The target was a peptidylprolyl isomerase.

Target sequence: MLCLVCPQAKEGFTETSSGLQYKVLQEGSGENPTTGQMIAADYTGWLEDFESDKKFDSSRDRRQPLKFQVGIGKVIKGWDEALLDMKVGERRQIVVPPSLGYGSRSIGPIPAGSTLYFDVELKSIGAR

Starting nanobody, numbered sequentially rather than by an antibody scheme: EVQLVESGGGLVQAGGSLRLSCVASGITIDGRPMAWYRQPPGNERDWVATIVGLMIMSADSVKGRFTVSRDNAKNTLYLQMNSLEPEDTATYYCWDYDTAIWGQGTLVTVSS

All structures and binding changes below were predicted by computation, and none was measured.

Trial 1 made T99N in the binder's CDR3, where T99 had no lasting contact with the target. Predicted binding stayed about the same, and the starting nanobody remained the working design. N99 found no partner either, which probably explained the indifference.

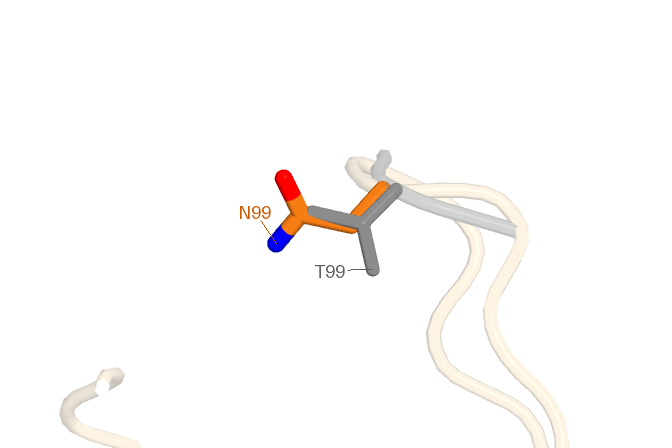
T99N, with no target residue near enough to draw; close-ups show the old side chain in gray, the new in orange and any target residues in blue. In every panel, a dashed line is a polar contact in that particular model; the text counts only contacts that most of the models share.

Trial 2 was M55V/Y97V. In CDR2, M55 had rested against target Y43, W79 and F118, while in CDR3, Y97 had lain on target I107 and hydrogen-bonded to the G108 backbone. The result was a predicted loss. The variant could not be placed reliably on the target. Short, branched valines may have lacked the necessary reach, but neither edit could be blamed separately.

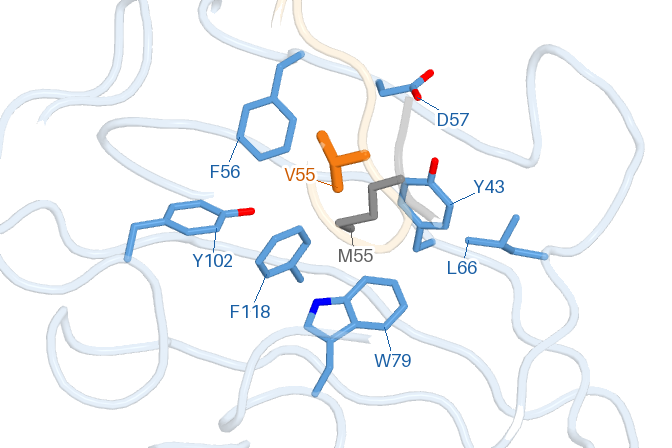
M55V among target Y43, W79, F118 and their neighbors.

Trial 3 introduced D30E in CDR1, at a residue with no stable target partner. Neither a gain nor a loss was predicted, and the edit was dropped. The longer E30 formed a salt bridge with target K74, but exposed charge pairs often barely repay the cost of shedding water, which may have applied here.

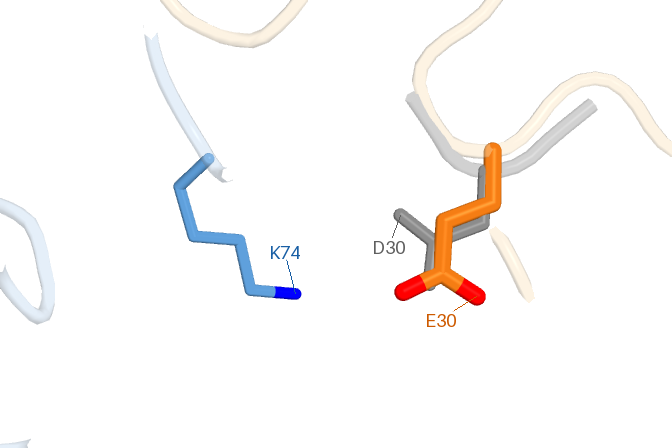
D30E beside target K74.

Trial 4 combined M55L/I56R. M55 had sat against target Y43, W79 and F118, and I56 had only grazed target D57 and R62. Predicted binding held level, so the working design stood. L55 kept only the Y43 contact, R56 remained as peripheral as I56, and binder V52 picked up target I107. That added packing might have offset what position 55 gave up.

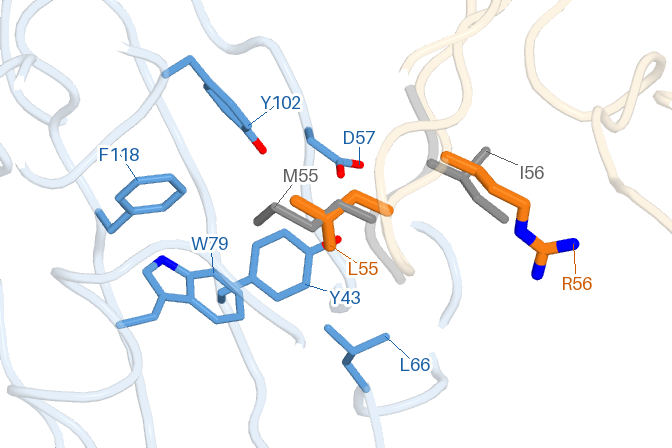
M55L/I56R with target Y43, D57, W79 and F118 among the residues drawn.

Trial 5 tested V52L/M55L, changing the valine that touched target Y102 and the methionine that touched target Y43, W79 and F118. A predicted loss followed, with no dependable bound structure. Since M55L had been tolerated alongside I56R, suspicion fell on the extra bulk at position 52, although that edit was not isolated.

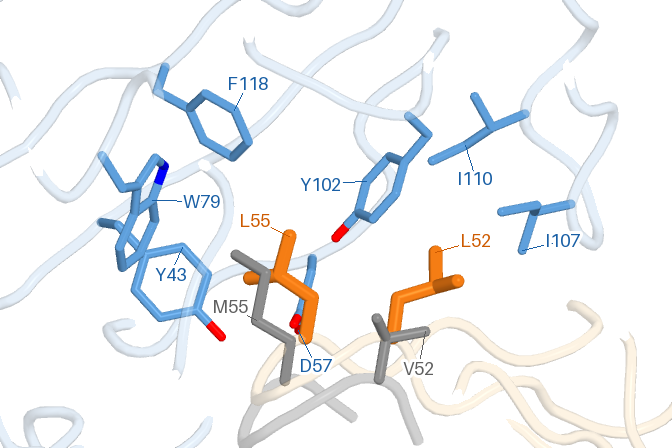
V52L/M55L near target Y43, W79, Y102, I107 and F118.

Trial 6 was V52M/M57S. V52 had contacted target Y102, and M57 had lain across target D57, P109 and I110. The pair gave a predicted loss. M52 reached target I107 and I110 as well as Y102, while S57 kept P109 and hydrogen-bonded to the target F56 backbone. Binder P33 also met target I107, and the binder I56 backbone bonded to target D57. These additions did not explain the result; crowding at 52 or the missing hydrophobic side chain at 57 may have outweighed them.

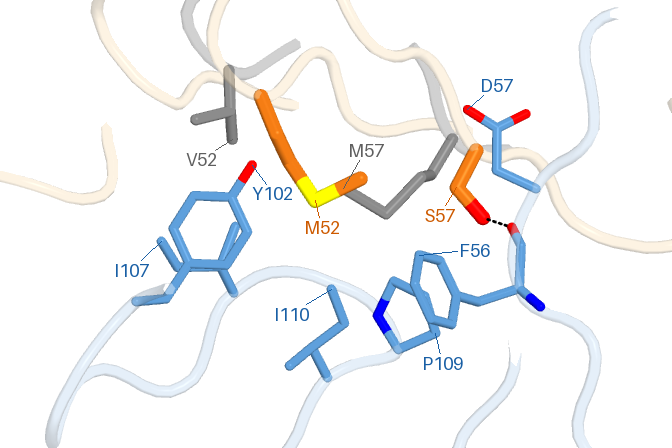
V52M/M57S with target F56, D57, Y102, I107, P109 and I110.

Trial 7 made P33G/V52N. P33, in CDR1, had brushed target R105 and I107, and V52 had leaned on target Y102. The predicted loss was large, and no convincing binding arrangement emerged. Glycine could have loosened a loop that proline had stiffened, and asparagine could have been too polar for a spot beside an aromatic ring.

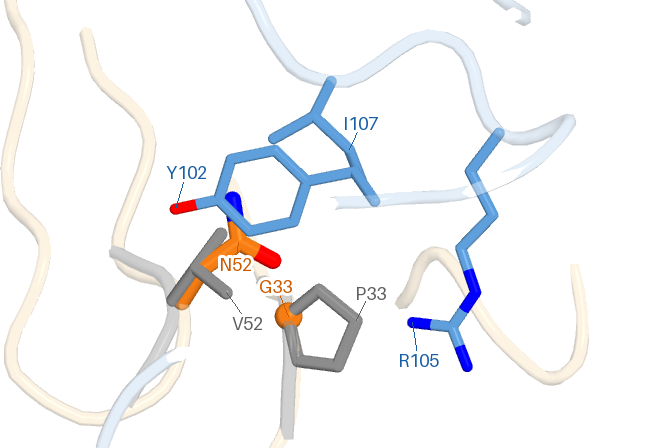
P33G/V52N superimposed on the working design's pose, with target Y102, R105 and I107.

Trial 8 applied Y97S/D98L. Y97 had engaged target I107 and the G108 backbone, and D98 had made a salt bridge with target R105. This brought a large predicted loss and left the binder's placement uncertain. Serine lacked the reach of tyrosine and leucine could not pair with arginine, so CDR3 had plausibly lost its hold on this target loop.

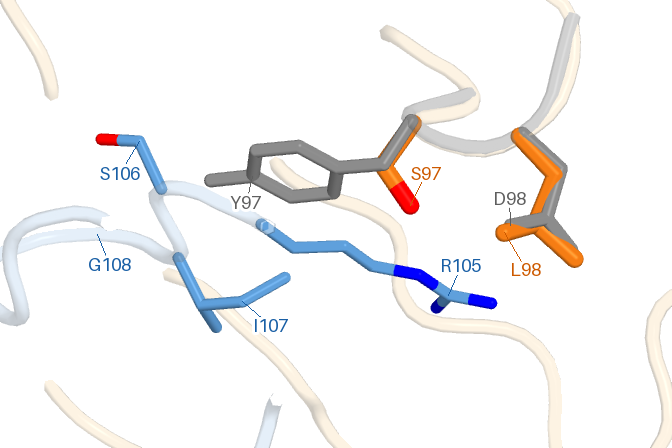
Y97S/D98L laid onto the working design's pose, beside target R105, S106, I107 and G108.

Trial 9 was P33E/T50L. Both old residues had made only glancing contact, P33 with target R105 and I107, and T50 with target I107 and G108. A loss was predicted. There was no trustworthy structure to interpret, though the larger side chains may have left too little room for the target loop.

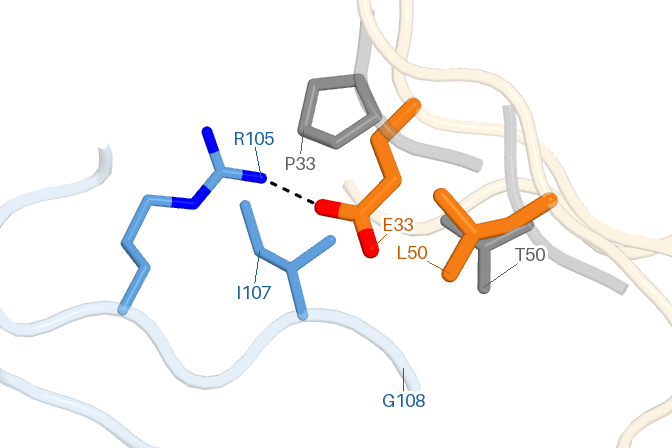
P33E/T50L next to target R105, I107 and G108.

Trial 10 paired L54V/Y97L. L54 had packed against target L66 and F68, and Y97 against target I107, with its hydrogen bond to G108. Predicted binding was essentially unchanged, and neither edit was kept. V54 retained the packing and added a backbone-to-backbone hydrogen bond with target K74, whereas L97 only skimmed target S106 and I107. Binder D30 gained a salt bridge to target K74 and binder T50 met target I107, while binder M57 left target P109. A benefit at 54 might have masked a cost at 97.

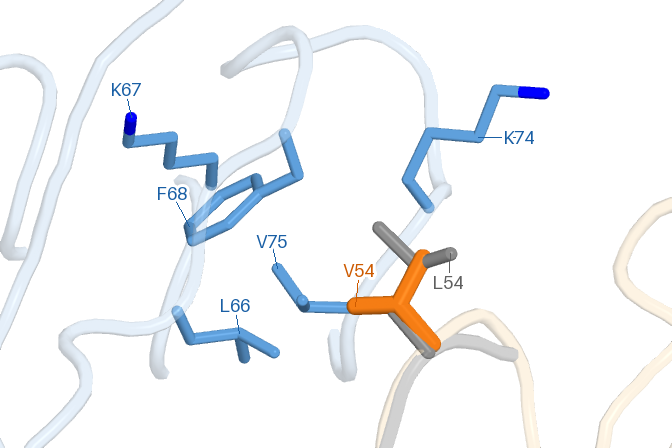
L54V with target L66, K67, F68, K74 and V75.

Trial 11 introduced G53Q/M55F. G53 had scarcely reached target K74, and M55 had contacted target Y43, W79 and F118. The outcome was a predicted gain, and the variant became the working design. Q53 hydrogen-bonded to the backbone of target G73, V75 and I76 and packed along K74 and V75. F55 settled among target Y43, L66, V75, I76 and W79. Binder P33 and V52 both gained target I107, while binder M57 lost target D57. The glutamine amide likely satisfied exposed backbone groups while the phenyl ring filled a hydrophobic pocket, though their shares of the gain could not be separated.

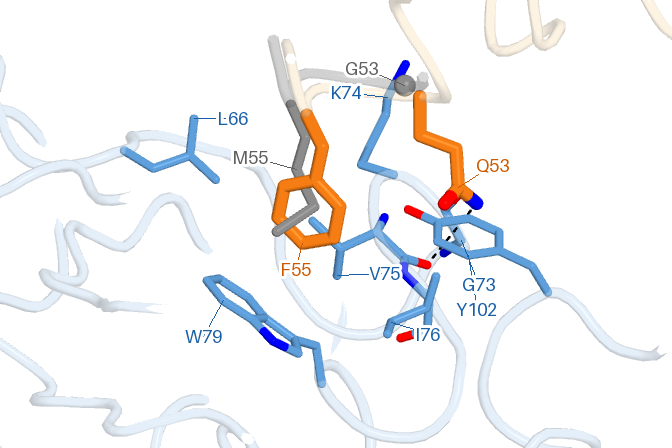
G53Q/M55F with target L66, G73, K74, V75, I76, W79 and Y102.

Trial 12 added D30N/Y97S to that working design. D30 had lightly touched target K74, and Y97 had still held target I107 and the G108 backbone. The edits produced a predicted loss and were discarded. N30 had no persistent partner, and S97 merely grazed target R105, S106 and I107. Binder M57 regained target D57, but binder L54 slipped off target L66. Removal of the tyrosine's packing and hydrogen bond seemed the likelier cause.

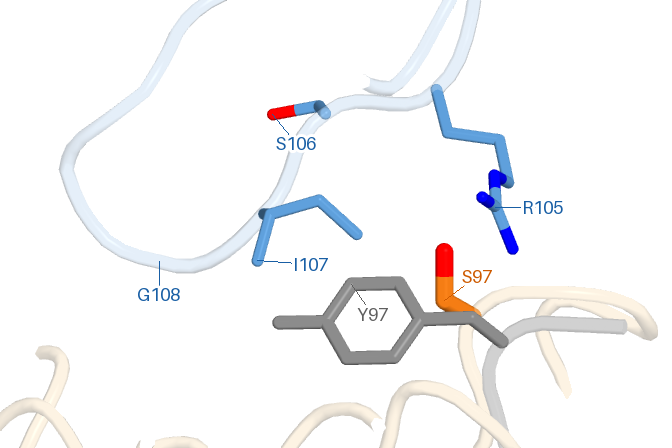
Y97S beside target R105, S106, I107 and G108.

Trial 13 tested L54H/D98E, where L54 had rested on target L66 and F68 and D98 had paired with target R105. A large loss was predicted. H54 and E98 kept those same partners, so the contacts offered no explanation. A polar ring on a hydrophobic patch or a strained, longer salt bridge were possibilities.

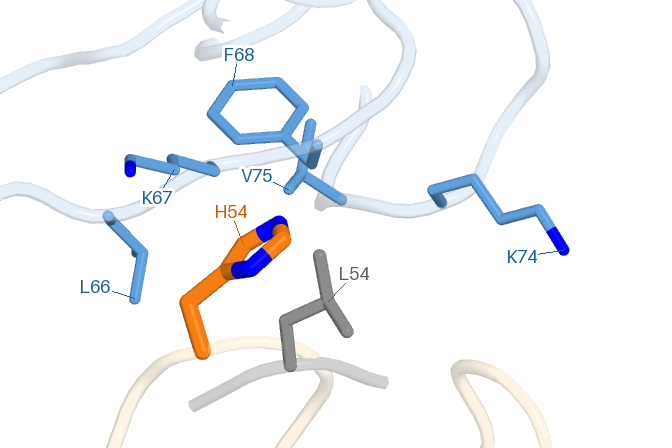
L54H near target L66, F68, K74 and their neighbors.

Trial 14 made L54A alone, again replacing the leuc­ine on target L66 and F68. It yielded a predicted gain and joined G53Q/M55F in the working design. A54 kept L66, gave up F68 and formed a backbone-to-backbone hydrogen bond with target K74, while binder M57 recovered target D57. A smaller side chain probably let the backbones approach, consistent with the same bond appearing with valine but not with leucine or histidine.

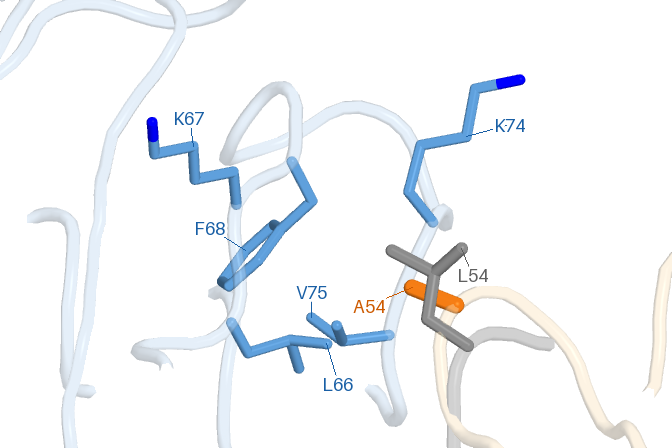
L54A near target L66, F68, K74 and their neighbors.

Trial 15 was I56R/M57L. I56 had sat at the fringe of target D57 and R62, and M57 had spanned target D57, P109 and I110. A gain was predicted, and both edits were carried forward. R56 still made only faint contact with D57 and R62, and binder L57 packed against target D57 alone, so the contacts did not account for the gain. Arginine might have offered longer-range attraction to the aspartate, or leucine might have cost less to immobilize than methionine. I56R had brought no net change alongside M55L, but neither edit was tried alone.

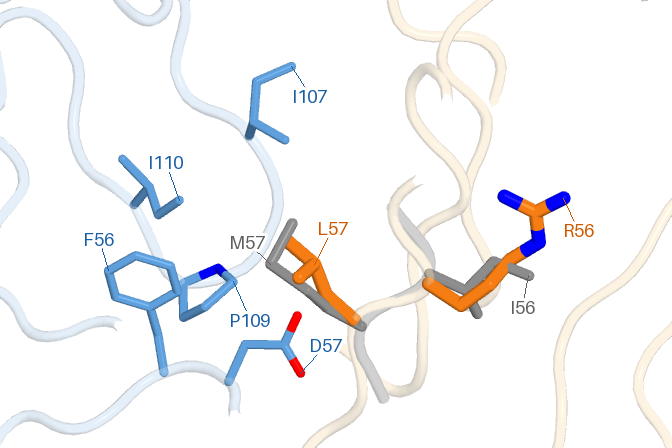
I56R/M57L with target F56, D57, I107, P109 and I110.

Trial 16 made Y97W, replacing the tyrosine that lay on target I107 and bonded to the G108 backbone. The edit caused a large predicted loss and was set aside. W97 packed against target R105 and I107, hydrogen-bonded to the target S106 backbone and used its own backbone to bond to R105. However, the G108 bond was gone, as was the salt bridge from binder D98 to target R105. The larger ring apparently traded those interactions for less valuable ones.

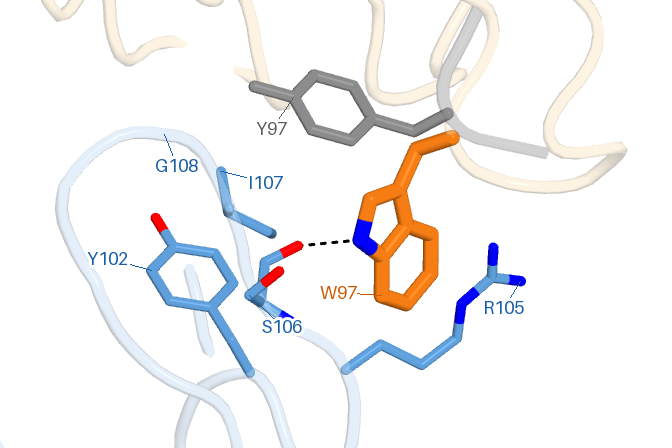
Y97W among target Y102, R105, S106, I107 and G108.

Trial 17 combined V52A/Y97E. V52 had packed against target Y102 and I107, and Y97 had engaged target I107 and G108. The predicted loss was again large, leaving the working design as it was. A52 kept Y102 and bonded to it through its own backbone, but no longer reached I107. E97 exchanged the tyrosine's contacts for a salt bridge with target R105, and binder Q53 lost its bond to the target I76 backbone. The new polar contacts probably could not compensate for uncovering the hydrophobic I107.

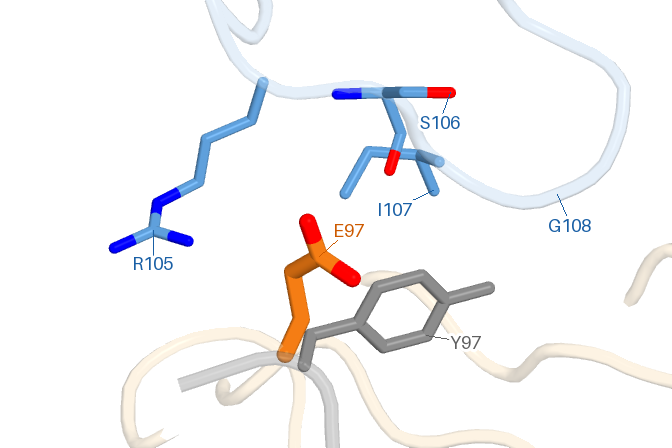
Y97E beside target R105, S106, I107 and G108.

The best design overall was the one from trial 15, carrying G53Q/L54A/M55F/I56R/M57L, all in CDR2. It showed a large predicted gain over the start and a confidently modelled interface.

Final sequence: EVQLVESGGGLVQAGGSLRLSCVASGITIDGRPMAWYRQPPGNERDWVATIVQAFRLSADSVKGRFTVSRDNAKNTLYLQMNSLEPEDTATYYCWDYDTAIWGQGTLVTVSS

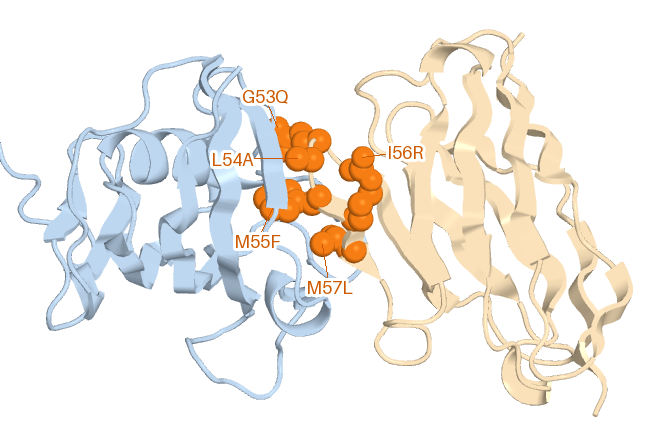
The whole final complex, with the target pale blue, the binder pale orange and the side chains that differ from the start as orange spheres.

Taken together, the predictions favored a CDR2 that combined hydrophobic packing with hydrogen bonds to the target backbone. That meant a glutamine at binder position 53 for the target's G73 to I76 loop, together with a phenylalanine at 55 for the pocket of target Y43, L66, V75 and W79. Between them, a small residue at 54 allowed a backbone bond to target K74. Valine suited position 52, against target Y102 and I107, and binder R56 and L57 were favored as a pair near target D57. The target's R105 to P109 stretch was held by unchanged binder residues: Y97 on I107 and the G108 backbone, D98 paired with R105, and the untested framework residue W47 on G108 and P109.

The predictions argued most directly against tryptophan at binder position 97. Every variant that replaced V52, D98 or P33 also gave a predicted loss, although always with another edit present, as did those with a small or acidic residue at 97. The edits at positions 30 and 99 offered no predicted benefit, and extra contacts alone were a poor guide, especially when they displaced the existing hold on target R105, I107 and G108.